# Fitting a nanobody to the helices and loops of a Turicibacter protein

This site on a C_GCAxxG_C_C family protein from Turicibacter mixes hydrophobic helical side chains with charged residues and exposed backbone. A binder has to cover the nonpolar patches without taking polar groups out of water and leaving them unpaired. All structures here are computed, and every verdict on binding is a prediction from a modeled interface, not a measurement.

Target sequence: MDYRVNKAIEKHCKGYNCSQAVLCAYHDLIGLEEEQAFRLAEGFGSGMGGLRDTCGAVTGMFMAASYLASDGDREKNASRKSCYELIHTLGDKFKEKNGSLRCDELLQCEQHKRHEKLCTSYVEDAAQLLEAYIKKTSV

Starting nanobody (VHH): QVQLQESGGGLVQPGGSLRLSCAASGSISSRDIVGWYRQAPGKQREPVAISVTESNLWYAEPVKGRFTISRDNAQNKVYLQMNSLKPEDTAVYYCWLLIRGPIVSSWGQGTQVTVSS

Structure prediction before any mutation:
């Protein structure tokens, strides 16, 4: 089991919202103190502040991925295409496994209603997708 | 594809020091993330030290204050200075590079560090 995936699950179990759990588990790779990552992600739980739109686990994954993919060059926009491509790849894979990116749709799926799929499982799925991309080895 | 090769591992007594080196076959940009992971027998590979920038460094709690990651981008090298070594530090140490943009990581083959009397 991957170290940061375990950390994301642990943080969610301790009361971090889904977005905080994922982003904070990766704070070391994005150069933020855990408190900074915690503050940044706080509004993205519950489908972004309760709007029931994009799932918090997904927004946490996207924020980490965006930071990693961006070169931070405010003058040249050289990394924007790569950032969007990564976001699409991760989002498509999450949607393929879970059926949607949206909080309202994920909560209404039959697996979730029968307690076969818990919110912590979405945190795990998002962290696993992010970890697989980050640790993809070229042999 | 960047290739990484570690060196500097070996047998050392408790309290000793080692300096690991990692040579990259291609350029390391100041924007690239470098790090060291380790895998002890029977355990999962875990991050030990991460350098997001020269001044944005992260260390795992068991090694804080004893290990220092550094990099020489001009020579395409990454280092791990390991001081006050303990038997619990015995592991294979892996160099890791994450290239920003396409987000591609590379791993070294690993170098054994053994801390024992």
């Amino acid at each position: 089991m991957d170290y940061r995936v375990n950390k994301a699950i642990e943080k969610h179990c301790k009361g971090y919202n889904c977005s905080q759990a994922v982003l904070c588990a990766y704070h070391d790779l994005i150069g933020l103190e855990e408190e900074q990552a915690f503050r940044l992600a706080e509004g993205f739980g519950s489908g972004m502040g309760g709007l029931r739109d994009t799932c918090g686990a997904v927004t946490g994954m996207f924020m980490a991925a965006s930071y990693l993919a961006s070169d931070g060059d405010r003058e040249k926009n050289a990394s924007r295409k790569s950032c969007y491509e990564l976001i699409h790849t991760l989002g498509d894979k999450f949607k393929e496994k879970n059926g949607s990116l949206r909080c309202d749709e994920l909560l209404q799926c039959e697996q979730h209603k029968r307690h076969e799929k818990l919110c912590t499982s979405y945190v795990e799925d998002a962290a696993q997708l992010l970890e697989a991309y980050i640790k993809k080895t070229s042999v | 594809q960047v290739q990484l090769q570690e060196s500097g591992g070996g047998l050392v007594q408790p309290g000793g020091s080692l300096r690991l080196s990692c040579a990259a076959s291609g350029s390391i940009s100041s924007r690239d993330i470098v790090g060291w992971y380790r895998q002890a027998p029977g355990k999962q590979r875990e991050p030990v030290a991460i350098s997001v920038t020269e001044s944005n460094l992260w260390y795992a709690e068991p090694v804080k204050g004893r290990f220092t990651i550094s990099r020489d981008n001009a020579q395409n090298k990454v280092y791990l200075q390991m001081n006050s070594l303990k038997p619990e530090d015995t592991a294979v140490y892996y160099c890791w590079l994450l290239i920003r943009g396409p987000i591609v990581s590379s791993w070294g083959q690993g170098t054994q560090v053994t801390v024992s009397s």

Numbering is sequential along each chain, with no antibody scheme. Each step makes substitutions in the template, the best binder so far, which is initially the starting nanobody.

## CDR3 and the target's helix ends

Step 1 combines p.Leu98Arg and p.Ser105Glu in CDR3 and, against the template, is predicted to lose heavily on binding. In the template, binder Leu98 grazes target Leu68 and Ile134, while binder Ser105 hydrogen-bonds to the backbone of target Ile134 and Lys136. The variant has no reliable pose. Burying new charges may be costly, but neither substitution can be blamed alone.

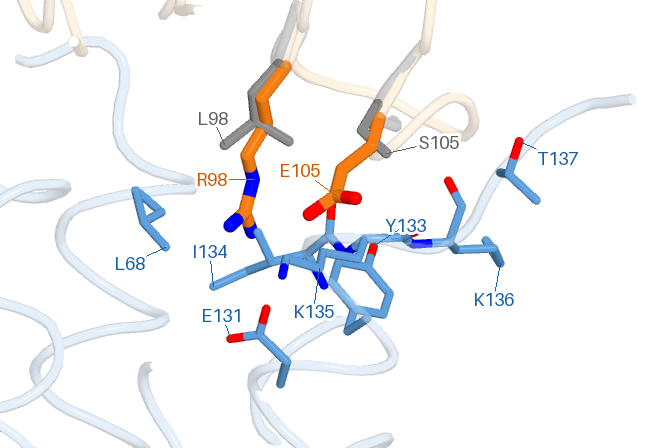
The p.Leu98Arg and p.Ser105Glu variant is laid onto the template's pose near target Leu68, Ile134 and Lys136, with old side chains gray, new ones orange and target residues blue. Each close-up shows one of several predicted models, with close polar atoms joined by dashes; the text follows the consensus of the predictions, so the two can differ.

In step 2, p.Leu98Ile is predicted to be highly detrimental to binding relative to the template. Leucine's light contact with target Leu68 and Ile134 gives way to an uncertain binding mode. The two side chains are hydrophobic isomers, so shape probably matters here.

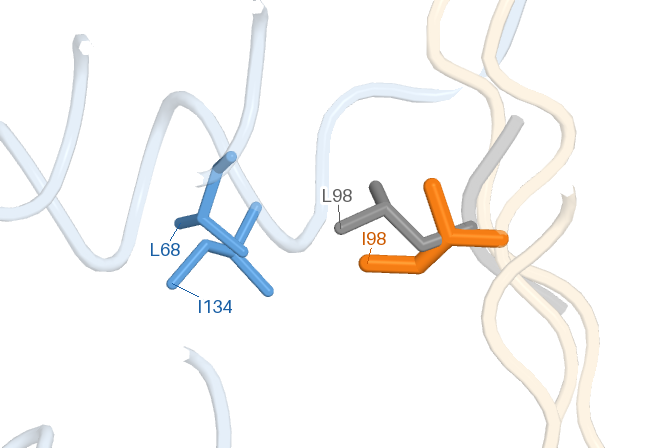
The p.Leu98Ile substitution appears beside target Leu68 and Ile134.

After p.Arg100Leu and p.Ser106Thr in step 3, modeled binding is far worse than the template's. Binder Arg100 hydrogen-bonds to the backbone of target Tyr67 and Ser70, whereas binder Ser106 only brushes target Ser138. The variant cannot be placed reliably. Leucine's side chain donates no hydrogen bonds, a plausible cause that this pair does not isolate.

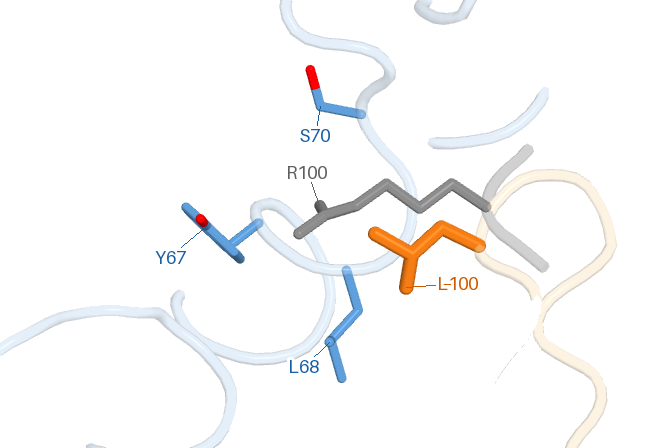
The p.Arg100Leu substitution is shown with target Tyr67, Leu68 and Ser70.

## The CDR2 face and the interface rim

With step 4's p.Arg31Tyr in CDR1 and p.Trp58Tyr in CDR2, interaction with the target is expected to be essentially unaffected. Binder Arg31 rests against target Asp71 and hydrogen-bonds to its backbone, but tyrosine hardly reaches it. Binder Tyr58 keeps tryptophan's contact with target Asp28 and adds His27, while binder Gln44 gains a hydrogen bond to target Asn6. Gains and losses may cancel.

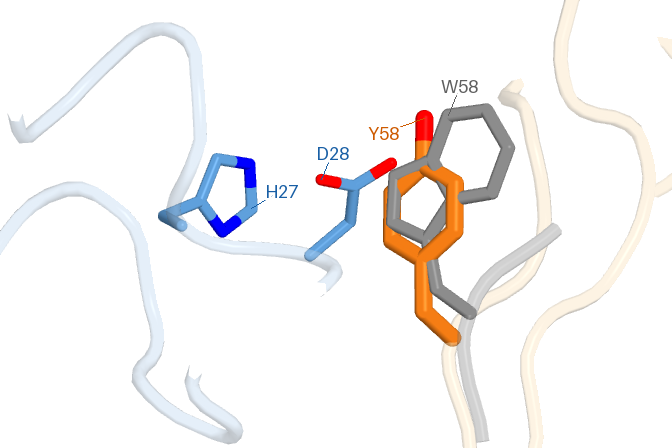
The p.Trp58Tyr substitution appears with target His27 and Asp28.

In step 5, p.Val52Met in CDR2 and p.Pro102Tyr in CDR3 are predicted to weaken binding sharply. Binder Val52 sits against target Leu29 and Gly31, and binder Pro102 skims target Tyr133. With both enlarged, no dependable pose emerges, and either could be responsible.

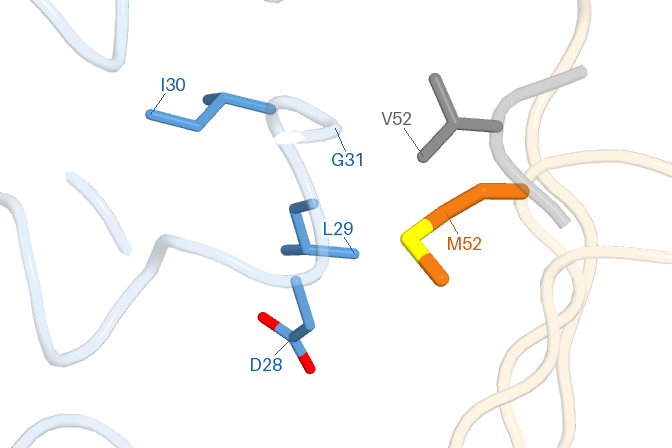
The p.Val52Met substitution is drawn beside target Asp28 through Gly31.

Step 6, p.Pro102Leu, is predicted to tie with the template on binding. Proline's faint contact with target Tyr133 disappears, and leucine finds no lasting partner. That contact probably contributes little.

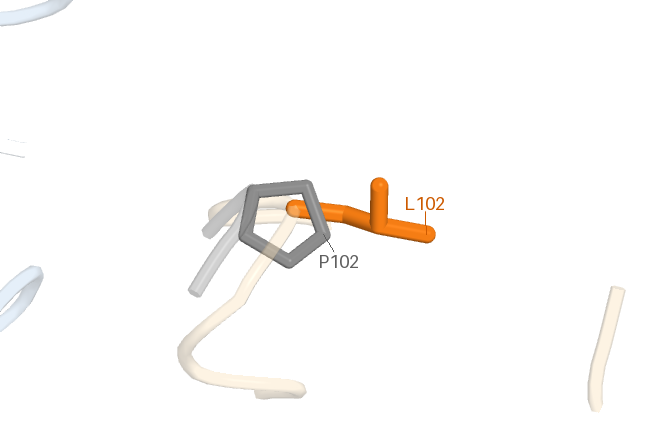
The p.Pro102Leu substitution is shown with no target residue near enough to draw.

Step 7's p.Ile50Arg in CDR2 is computed to be severely detrimental to binding. Binder Ile50 lies against target Leu29, and the arginine variant has no credible pose. A long, charged side chain presumably suits this hydrophobic contact poorly.

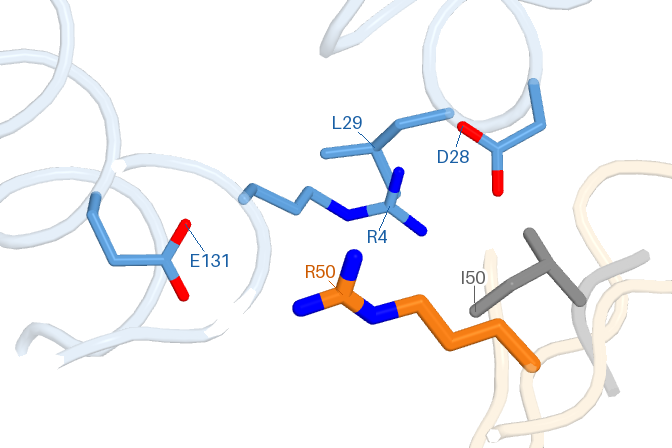
The p.Ile50Arg substitution appears among target Arg4, Asp28, Leu29 and Glu131.

After p.Arg31Tyr and p.Val52Thr in step 8, predicted binding is on par with the template's. Binder Tyr31 again loosens the contact with target Asp71. Threonine, close to valine in shape, preserves the packing on target Leu29 and Gly31. Elsewhere, binder Gln44 gains a hydrogen bond to target Asn6, and binder Trp96 loses its packing against target Ile134.

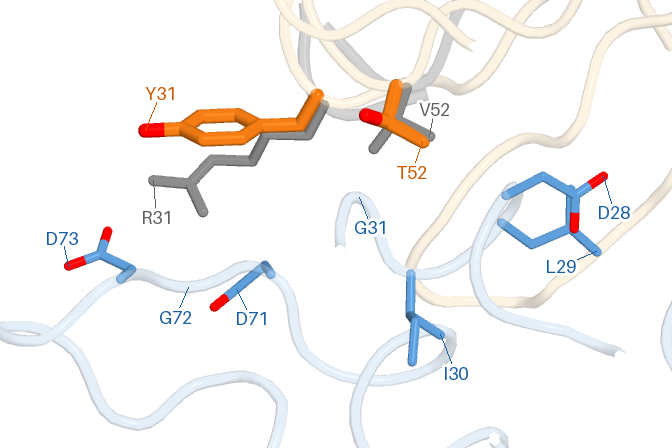
The p.Val52Thr and p.Arg31Tyr substitutions are shown with target Leu29, Gly31 and Asp71.

Under p.Val52Met alone in step 9, interaction is expected to be strongly disfavored. Valine's fit against target Leu29 and Gly31 gives way to an unresolved pose, so methionine could by itself account for step 5. Given the tolerance for threonine, this position seems to need a compact side chain.

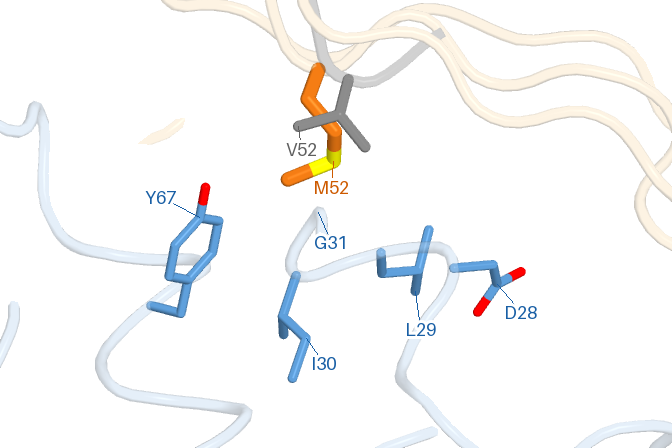
The p.Val52Met substitution appears near target Leu29, Gly31 and Tyr67.

In step 10, p.Ile50Val with p.Pro102Phe is predicted to weaken binding. Binder Val50 still meets target Leu29, while binder Phe102 loses proline's slight touch on target Tyr133 and makes no steady contact. The shorter valine may cover the leucine less fully, though its effect is not isolated.

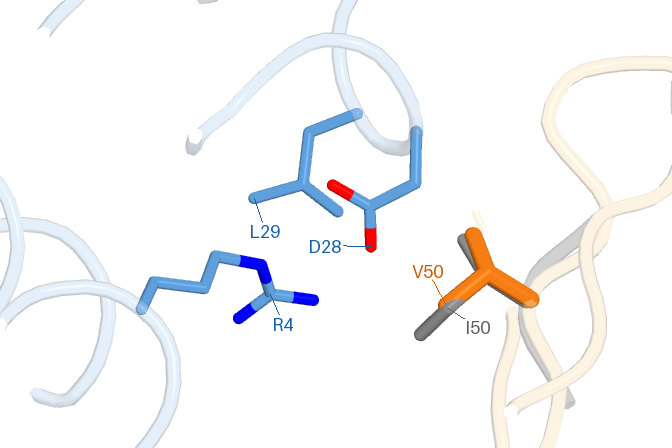
The p.Ile50Val substitution is drawn with target Arg4, Asp28 and Leu29.

## CDR3 along the target's C-terminal segment

Step 11 introduces p.Ser105Leu, which is predicted to lose to the template on binding by a wide margin. Serine hydrogen-bonds to the backbone of target Ile134 and Lys136, whereas the leucine variant finds no trustworthy pose. Either the missing hydroxyl or the added bulk could explain this.

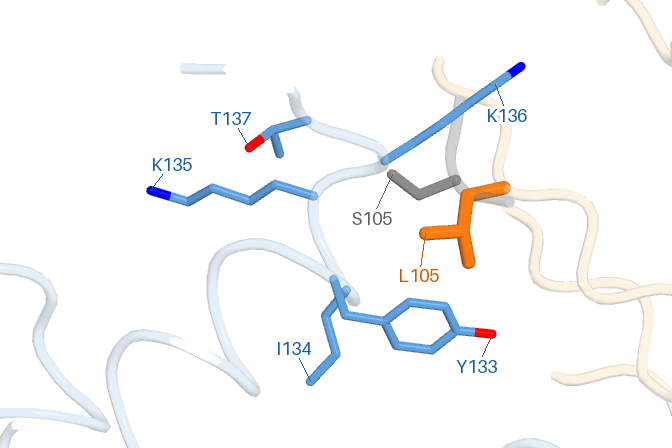
The p.Ser105Leu substitution lies beside target Tyr133 through Thr137.

Step 12's p.Ser105Ala is modeled as roughly neutral for binding. Serine's hydrogen bonds give way to light contacts along target Ile134 through Ser138, and binder Gly101 gains a backbone-to-backbone hydrogen bond with target Ala69. The hydroxyl thus appears dispensable, which points to leucine's size or shape in step 11.

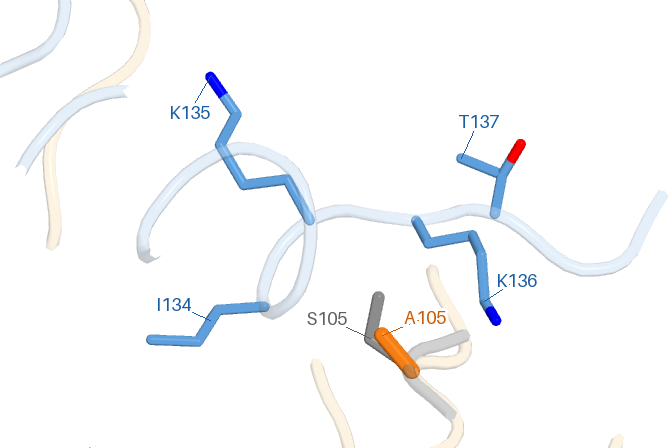
The p.Ser105Ala substitution is shown along target Ile134 through Thr137.

After p.Ser105Asp and p.Ser106Thr in step 13, computed binding is far worse than the template's. The two serines meet target Ile134, Lys136 and, faintly, Ser138, but the variant has no settled pose. A carboxylate may be unwelcome near backbone carbonyls, as in step 1, although p.Ser106Thr also features in step 3's loss.

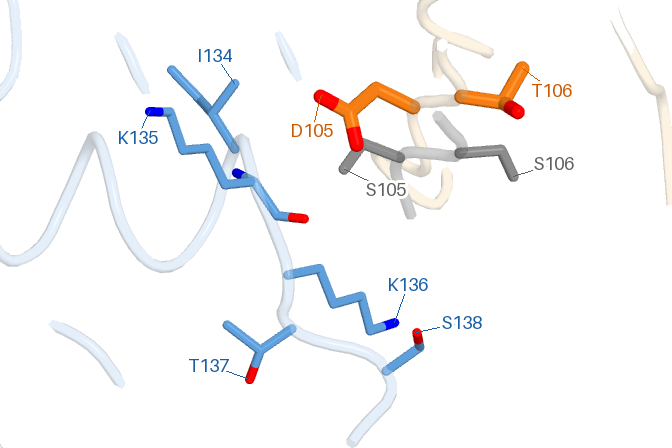
The p.Ser105Asp and p.Ser106Thr substitutions appear with target Ile134 through Ser138.

With p.Leu98Ile and p.Ser105Val in step 14, interaction is expected to be disfavored. Binder Ile98 grazes target Leu68 but no longer Ile134. Binder Val105 trades serine's hydrogen bonds for packing against target Ile134 and Lys136, plus a backbone hydrogen bond with Ser138. Binder Arg31 gains packing and a salt bridge with target Asp73, and binder Val52 reaches target Tyr67. The loss is milder than with p.Leu98Ile alone, so valine seems to compensate in part.

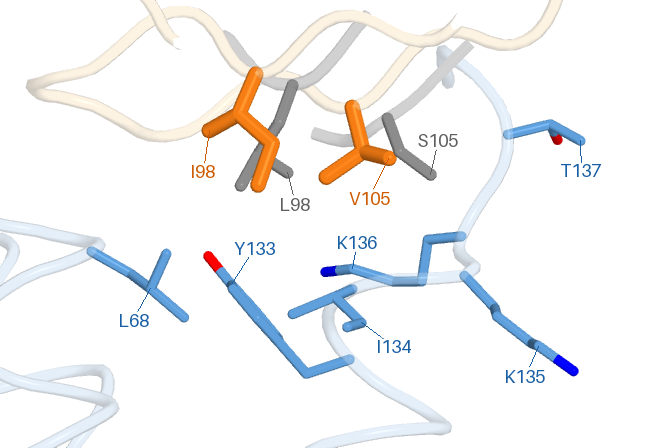
The p.Ser105Val and p.Leu98Ile substitutions are drawn near target Leu68, Ile134 and Lys136.

## CDR1 and the loop around target Asp71

In step 15, p.Arg31Asn is predicted to strengthen binding. Asparagine gives up arginine's packing and hydrogen bond at target Asp71 and only brushes it, while binder Ser105 gains a hydrogen bond to the backbone of target Lys135. The local contacts do not explain the improvement, though a shorter side chain might let the binder settle better elsewhere. This variant becomes the template.

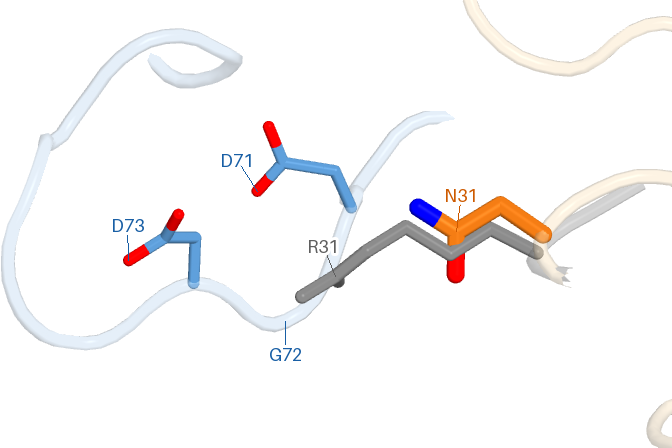
The p.Arg31Asn substitution appears beside target Asp71, Gly72 and Asp73.

## The surfaces around target Asp28 and Leu68

Step 16 pairs p.Trp58Phe with p.Leu98Phe and, against the new template, is predicted to win on binding. Where tryptophan rests on target Asp28, binder Phe58 contacts target His27, Asp28, Gly31, Leu32 and Glu33. Binder Phe98 turns a glancing touch on target Leu68 into packing. Binder Ile103 loses its own packing there, and binder Pro47 gains contact with target Arg4. Both rings plausibly fit better, but the credit cannot be divided. Both join Asn31 in the template.

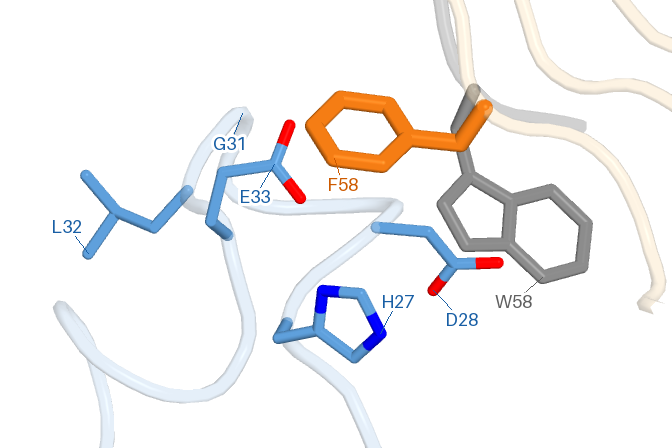
The p.Trp58Phe substitution is shown with target His27, Asp28, Gly31, Leu32 and Glu33.

Step 17's p.Phe58Tyr is predicted to be detrimental to binding relative to that template. Tyrosine retains target His27 and Asp28 but loses Gly31, Leu32 and Glu33. Its added hydroxyl may keep the ring from nestling against this loop, and binder Phe58 stays.

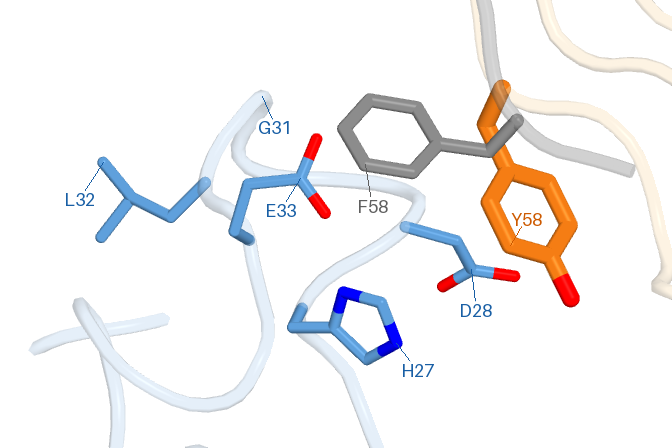
The p.Phe58Tyr substitution appears near target His27, Asp28 and Gly31 through Glu33.

After p.Phe58Ile and p.Ser105Ile in step 18, modeled binding is worse than the template's. Binder Ile58 keeps only target Asp28. Binder Ile105 lies against target Tyr133 and Lys136, retaining a backbone hydrogen bond to Lys136 but losing serine's bonds to Ile134 and Lys135.

The pose also shifts. Binder Trp96 and Gly101 gain hydrogen bonds to the target backbone at Ile134 and Ala69, respectively, and binder Ile103 meets target Ser82. In the binder's framework, Tyr37 loses its hydrogen bond to target Arg4, and Gln44 loses target Met1 and Tyr3. The losses apparently outweigh the gains, and neither substitution is kept.

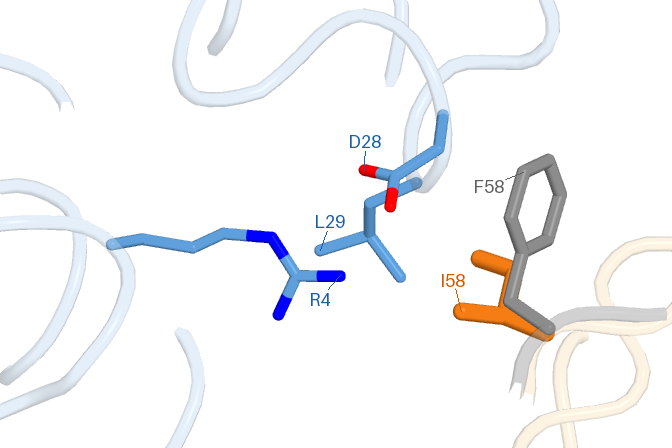
The p.Phe58Ile substitution is shown near target Arg4, Asp28 and Leu29, with the old binder laid onto the new pose.

## The whole interface

The best design comes from step 16 and carries p.Arg31Asn, p.Trp58Phe and p.Leu98Phe. It is predicted to bind far better than the starting nanobody, with a confidently modeled interface.

Final sequence: QVQLQESGGGLVQPGGSLRLSCAASGSISSNDIVGWYRQAPGKQREPVAISVTESNLFYAEPVKGRFTISRDNAQNKVYLQMNSLKPEDTAVYYCWLFIRGPIVSSWGQGTQVTVSS

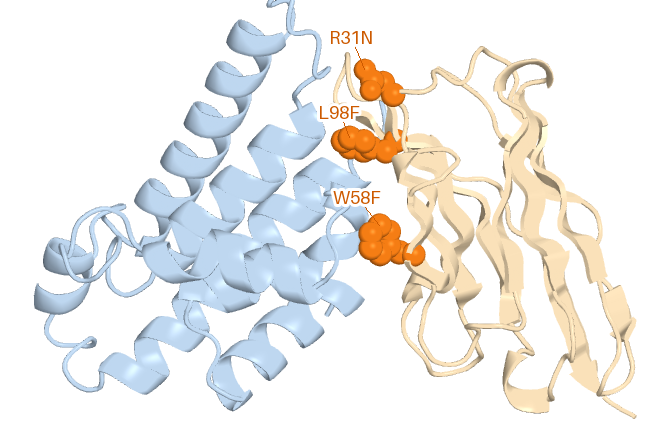
The final complex shows the target in pale blue and the binder in pale orange, with side chains that differ from the start as orange spheres.

The predictions favor a hydrophobic center with closely matched shapes. Binder Ile50, a compact residue at 52 and Trp96 cover target Leu29, with Trp96 also reaching target Ile134. Phenylalanine is the preferred residue tried at binder position 58, beside target His27, Asp28 and the following loop, and it is favored together with binder Phe98 on target Leu68.

Around that center, the favored design hydrogen-bonds to the target's backbone through binder Arg100, Ser105 and Asn56, while framework Tyr37 and Gln44 engage the target's N-terminal region. Asparagine is preferred at binder position 31, a small serine or alanine suits 105, and 102 tolerates leucine.

On the binder, the predictions argue against arginine at 50, methionine at 52, tyrosine in place of Phe58, isoleucine at 98 and leucine at 105. Charges at 98 or 105 and removal of Arg100 also look unfavorable, although that evidence comes only from paired substitutions.